# Nanobody substitutions against a GFA family protein

The target is a GFA family protein from a Sphingomonadales bacterium.

Target sequence: MTVTKGRCQCRAIEYEFEGKPKWVMHCHCEDCRRAVSSAVATYIGVDIGQFRYLKGEPSIYESSPGVKRYFCATCGSPMAYAGARWPREVHLFHGTLEQPSRWPPTGHAYIAERVGWFDVHDDLPRFEKTARQRCAADEKGTARLSGC

Starting nanobody, numbered sequentially: QVQLVESGGGLVQAGGSLRLSCAASGRTRRITAMGWFRQAPGKEREFVAAIIVAIRNTYYADSVKGRFTISRDNAKNTVYLQMNSLKPEDTAVYYCAAARGTFDDVADPEEYNYWGQGTQVTVSS

Computed backbone of the complex, before any changes:
Amino acid sequence: MTVTKGRCQCRAIEYEFEGKPKWVMHCHCEDCRRAVSSAVATYIGVDIGQFRYLKGEPSIYESSPGVKRYFCATCGSPMAYAGARWPREVHLFHGTLEQPSRWPPTGHAYIAERVGWFDVHDDLPRFEKTARQRCAADEKGTARLSGC
Amino acid sequence: QVQLVESGGGLVQAGGSLRLSCAASGRTRRITAMGWFRQAPGKEREFVAAIIVAIRNTYYADSVKGRFTISRDNAKNTVYLQMNSLKPEDTAVYYCAAARGTFDDVADPEEYNYWGQGTQVTVSS
């Protein structure tokens, strides 16, 4: 089983996940840009059964009902996102990976919210909302994502 | 194999507080949720509270919401149940439970793979 490791800047928080992530996406939406203070947020979605913290625990900011944003209280690094619509997933910020080239993104979510001067030159699919078939159209099987 | 050891039970007067602890040991890497159930004499085991390890989402039975708080110390692999404003109907044996993998209903005892031996909580009038 392949193991992927990540951490905050100061190493107070270290994590790992086993196996392949469920998805890897750039998200251009405003909430995601604010969450990382950057033009885009790149996420790695993993199942809760794949993931554990090896050292420390992030602090939580509950930005709205059912939405938790995880960060290191020591150094400020944004670590992860979890939403009530994805009860079995933790969405890690790609920049926390020890080896970031290992899991390249496969698409762009919320492309209409892209900052106009920020343009990634790639052939990846661009989605108006999420990449998942049922994010907006199928309430039961769909979760609004921050990095679908 | 995972072993769960509860502690902190006892006798307390109504309106009082107790804090239960449950230490997990062994192969804890795949534990995805930990929870508390309780069983009064002659009754079925009922859900009290649960926490999802990776994301720390918490869930409570309606009968304990606002009075009980579940929390977890990741470094010690220990889950706690803070029980405030205790009532005589809270009298039961309290069991710690742990699940591996995923589940549909954190309140369903059949979703849990490992169980402690229980600790008695008695609330007197």

All structures and binding outcomes here are computed, not measured.

## Trial 1

How does the starting nanobody respond to Arg29→Gln in CDR1 and Ile55→Val in CDR2?

Prediction: The variant underperforms in silico. In the parent, Arg29 forms a salt bridge with target Glu16, and Ile55 packs against target Ile48, Ala82 and Val90. The variant cannot be placed reliably, so its contacts offer no explanation.

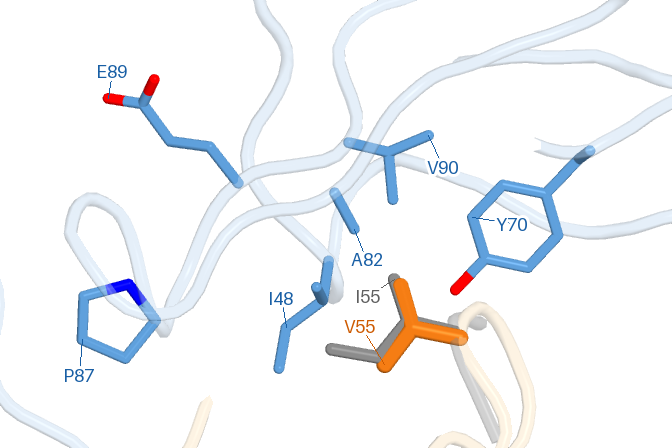
Ile55→Val near target Ile48, Ala82 and Val90, with the old side chain gray, the new orange and the target blue. These views use one predicted model apiece and draw its polar contacts as dashes; a bond that most other predictions lack is treated as absent in the text.

## Trial 2

What about Arg29→Leu and Ile55→Thr?

Prediction: The calculation favors this pair, which becomes the parent. Leu29 gives up the salt bridge but packs against target Arg52 and Leu54, plausibly relieving repulsion between the two arginines. Thr55 loses the isoleucine's packing while keeping its backbone hydrogen bond to target Tyr70.

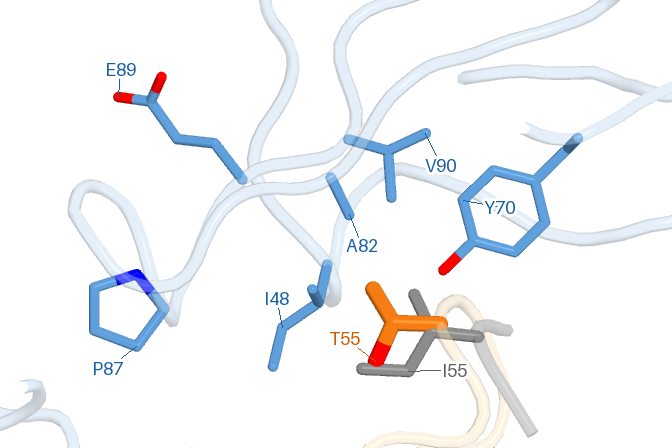
Ile55→Thr near target Ile48, Tyr70 and Ala82.

## Trial 3

What follows from Thr102→Ser and Phe103→Pro in CDR3?

Prediction: Binding is predicted to improve greatly, and both substitutions carry forward. Thr102 only grazes target Arg88, whereas Ser102 makes a backbone hydrogen bond to it and also bonds to target Asp47. Pro103 keeps its backbone bond to Arg88 but loses the packing on target Leu145. Proline may steady the loop, though neither substitution is tested alone.

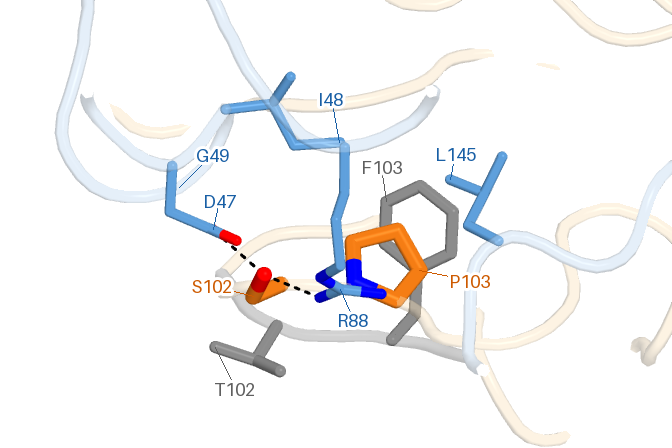
Thr102→Ser and Phe103→Pro near target Asp47, Arg88 and Leu145.

## Trial 4

How do Arg56→His in CDR2 and Gly101→Arg in CDR3 fare?

Prediction: They are strongly disfavored by the calculation. Arg56 forms a salt bridge with target Glu57 and a hydrogen bond to the target's Pro58 backbone. The shorter, mostly neutral histidine retains only packing on target Ile60. Gly101 brushes target Gly49, while Arg101 finds no lasting partner.

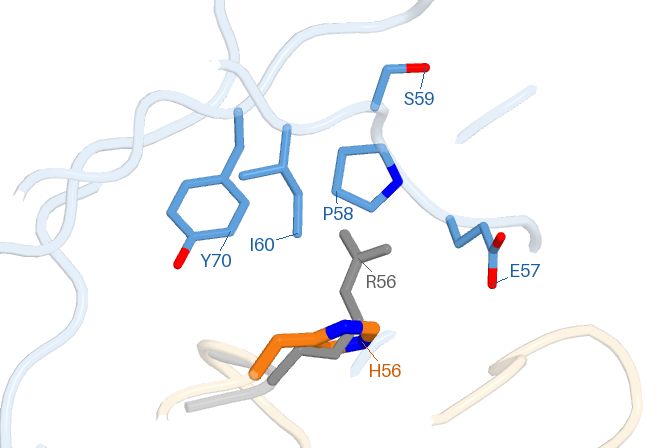
Arg56→His near target Glu57, Pro58 and Ile60.

## Trial 5

What happens with Leu29→Gly and Gly101→Tyr?

Prediction: The design falls far below the parent in silico. Gly29 keeps a backbone hydrogen bond to target Arg52 but has no side chain to pack there or on target Leu54. Tyr101 makes no stable contact to compensate, and binder Ala54 loses its packing on target Phe51.

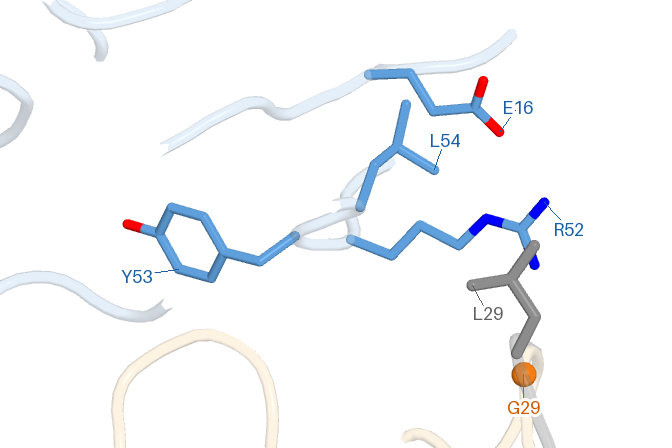
Leu29→Gly near target Arg52 and Leu54.

## Trial 6

What is the effect of Pro103→Ile and Val106→Ile in CDR3?

Prediction: The pair is predicted to impair binding. Both positions keep their contacts, 103 with target Arg88 and 106 with target Ala143. However, binder Ser102 loses its bond to target Asp47, perhaps because the loop settles differently.

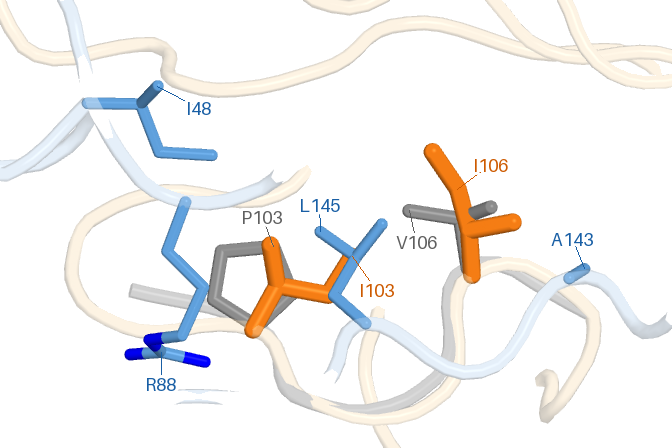
Pro103→Ile and Val106→Ile near target Arg88 and Ala143.

## Trial 7

How does Tyr59→Phe in CDR2 fare with Pro103→Leu?

Prediction: This combination underperforms in silico. Lacking the hydroxyl, Phe59 still packs on target Ala143 and Leu145 but no longer on Thr142. Leu103 adds packing on Leu145, yet binder Ser102 again loses its bond to target Asp47, suggesting that proline helps position the serine.

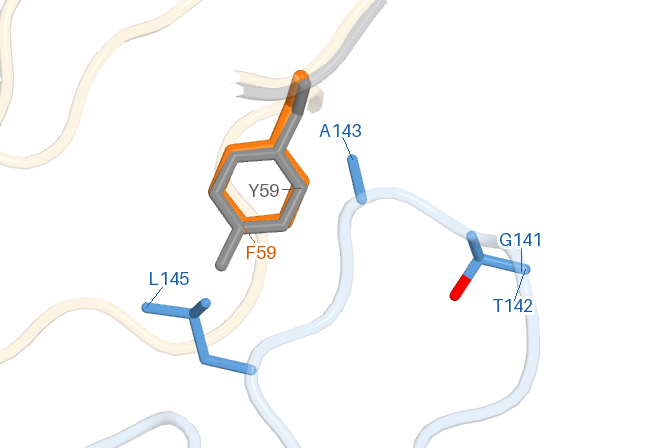
Tyr59→Phe near target Thr142, Ala143 and Leu145.

## Trial 8

What do Arg56→Asp and, in CDR3, Asp104→Glu do?

Prediction: The calculation strongly disfavors them. Asp56 loses the links to target Glu57 and Pro58, its negative charge being an unlikely match for a glutamate. Glu104 keeps backbone pairing with target Leu145 but loses the salt bridge to target Arg88 and the contacts with Ser146. A new salt bridge from binder Arg72 to Glu57 appears not to compensate.

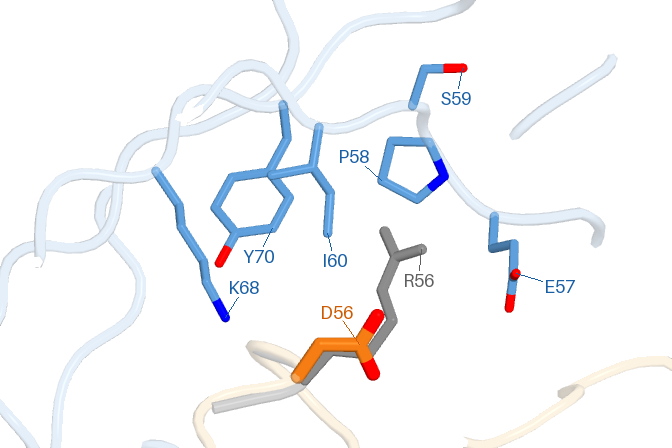
Arg56→Asp near target Glu57, Pro58 and Lys68.

## Trial 9

What results from Ile52→Val in CDR2 and Ser102→Glu?

Prediction: Modelled binding is greatly impaired. The smaller Val52 still packs on target Ile48. Glu102 gains a salt bridge to target Arg88 but loses the serine's hydrogen bonds and brings negative charge close to target Asp47, a likely cost.

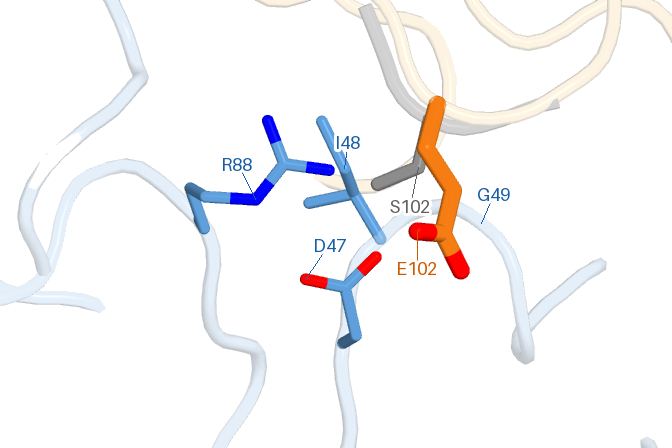
Ser102→Glu near target Asp47 and Arg88.

## Trial 10

How do Ala54→Trp and Arg56→Tyr in CDR2 compare with the parent?

Prediction: They underperform by a wide margin in silico. Trp54 leaves target Ile48, spreads across Phe51, Arg52 and Tyr53, and bonds to the Phe51 backbone. Its bulk may crowd binder Leu29, which loses its bond to target Arg52 and its packing on Leu54. Uncharged Tyr56 retains only target Ile60, forfeiting the salt bridge.

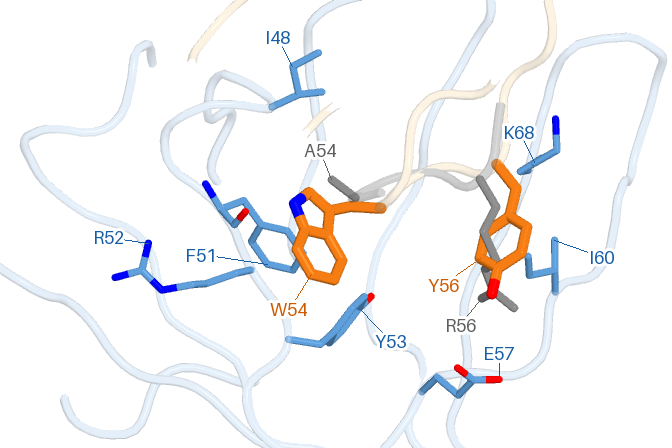
Ala54→Trp and Arg56→Tyr near target Phe51, Arg52, Glu57 and Ile60.

## Trial 11

What comes of Leu29→Glu and Tyr59→Lys?

Prediction: A large loss of binding is predicted. Glu29 forms no salt bridge with target Arg52 and keeps only the backbone bond. Lys59 loses all the tyrosine's packing on target Thr142, Ala143 and Leu145. Charged side chains seem poor replacements for these packing contacts.

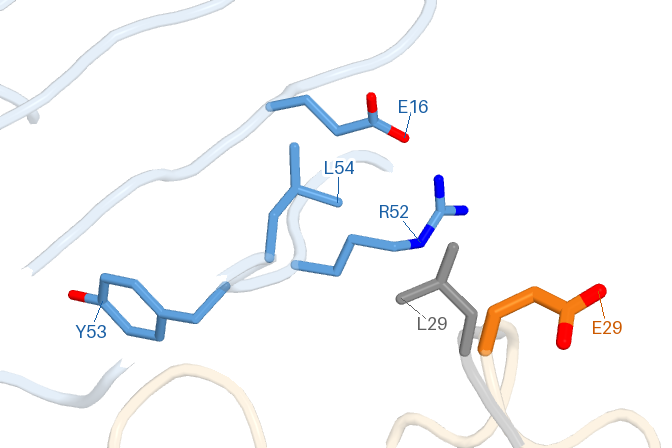
Leu29→Glu near target Glu16, Arg52 and Leu54.

## Trial 12

How does the parent respond to Leu29→Ile and Ile52→His?

Prediction: The result is strongly disfavored by the calculation. Isoleucine branches closer to the backbone than leucine, and histidine puts a polar ring where binder Ile52 meets target Ile48. Either could disturb the fit, but the modelled arrangement is too uncertain to tell.

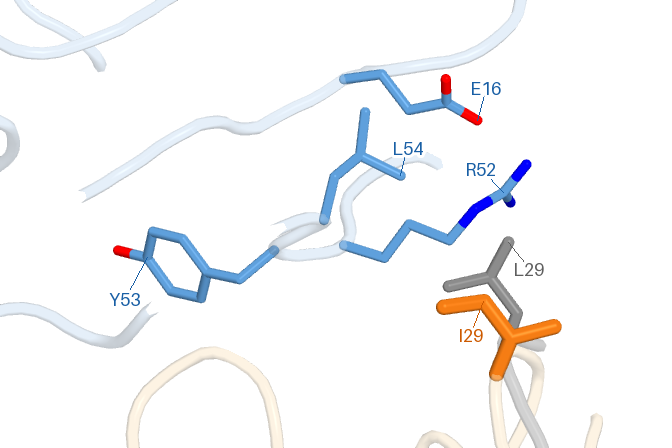
Leu29→Ile near target Arg52 and Leu54.

## Trial 13

What happens with Leu29→Ser and Pro103→Ser?

Prediction: The variant markedly underperforms in silico. Ser29 still touches target Arg52 but loses the backbone bond and the packing on target Leu54. Ser103 keeps its bond to target Arg88, though it may loosen the loop. Binder Tyr59 also loses target Ala143 and Leu145.

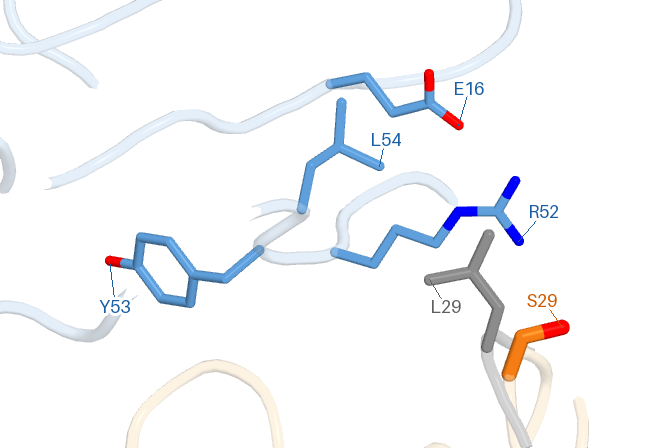
Leu29→Ser near target Arg52 and Leu54.

## Trial 14

What is the effect of Gly101→Ala and Ser102→Asn?

Prediction: These substitutions are predicted to impair binding. Ala101 lacks even the glycine's faint contact with target Gly49. Asn102 bonds to target Arg88 but loses both the backbone bond there and the link to target Asp47, so its longer polar side chain seems a poorer fit.

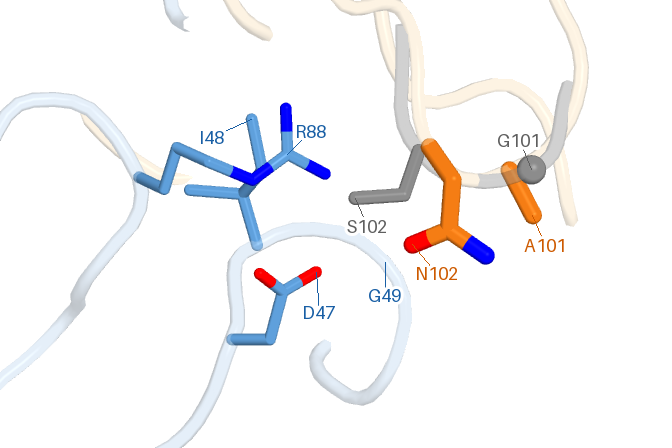
Gly101→Ala and Ser102→Asn near target Asp47, Gly49 and Arg88.

## Trial 15

How do Asp104→Arg and Val106→Leu fare?

Prediction: The pair outperforms the parent in silico and replaces it. Arg104 trades the salt bridge with target Arg88 for packing against it, despite their like charges, and keeps backbone pairing with target Leu145. Leu106 retains target Ala143 and also reaches Leu145. Added packing may explain the gain, although binder Leu29 loses target Leu54 and binder Pro103 loses its bond to Arg88.

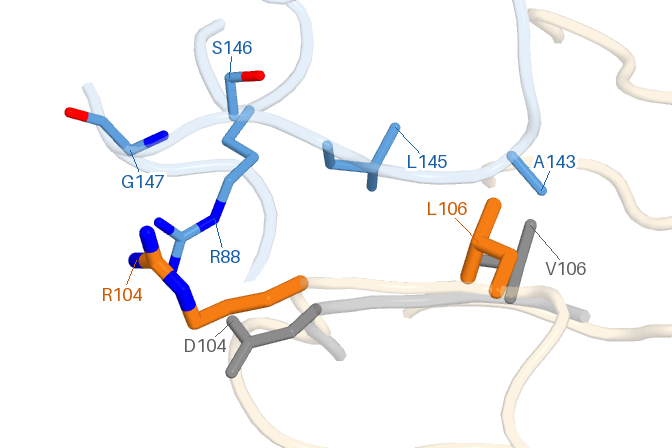
Asp104→Arg and Val106→Leu near target Arg88, Ala143 and Leu145.

## Trial 16

What follows from Arg56→Ile and, in CDR3, Asp105→Met?

Prediction: The calculation strongly disfavors this variant. Met105 packs on target Arg144, as the aspartate does. Ile56 keeps target Ile60 and a backbone bond to target Lys68, but its nonpolar side chain cannot replace the links to Glu57 and Pro58, probably the main loss.

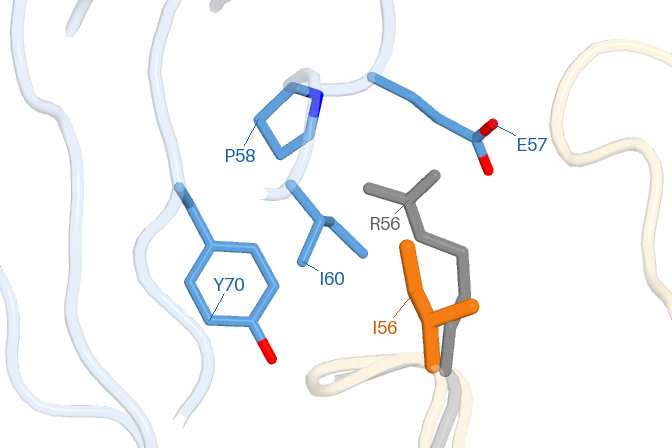
Arg56→Ile near target Glu57, Pro58 and Ile60.

## Trial 17

What results from Ile52→Leu and Ser102→Gly?

Prediction: Binding is predicted to be much weaker. Leu52 still packs on target Ile48, although binder Thr32 no longer does. Gly102 keeps its backbone bond to target Arg88, but without a hydroxyl it loses the side-chain bonds to target Asp47 and Arg88, a plausible cause.

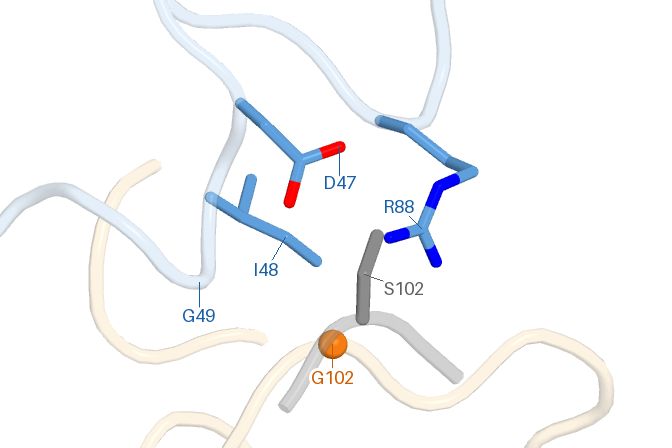
Ser102→Gly near target Asp47 and Arg88.

## The final design

The best design comes from trial 15 and carries Arg29→Leu, Ile55→Thr, Thr102→Ser, Phe103→Pro, Asp104→Arg and Val106→Leu. It far outperforms the start in silico, with a confidently modelled interface.

Final sequence: QVQLVESGGGLVQAGGSLRLSCAASGRTLRITAMGWFRQAPGKEREFVAAIIVATRNTYYADSVKGRFTISRDNAKNTVYLQMNSLKPEDTAVYYCAAARGSPRDLADPEEYNYWGQGTQVTVSS

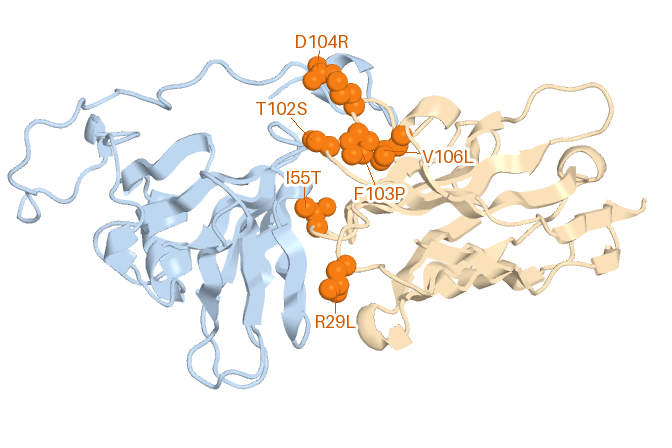
The final complex, with the target pale blue, the binder pale orange and side chains that differ from the start as orange spheres.

## What this target wants

Substitutions come in pairs, so individual preferences are inferences. The predictions favor a long, positive side chain at binder position 56, where arginine reaches target Glu57 and Pro58. They also favor a small hydroxyl at 102, where serine links target Asp47 and Arg88, with proline beside it at 103.

For packing, they favor binder Leu29 on target Arg52, binder Ile52 on target Ile48, and binder Tyr59 and Leu106 on target Ala143 and Leu145. Binder Thr55 and Arg104 supply backbone bonds to target Tyr70 and Leu145, and the salt bridge at 104 appears dispensable. Binder Arg30 pairs with target Glu18, but its importance is untested.

The predictions argue against replacing binder Arg56, Ser102, Pro103 or Ile52, and against negative charge facing target Asp47 or Glu57. Variants with bulk at binder position 54, lysine at 59, small or polar residues at 29, or larger residues at 101 are also disfavored.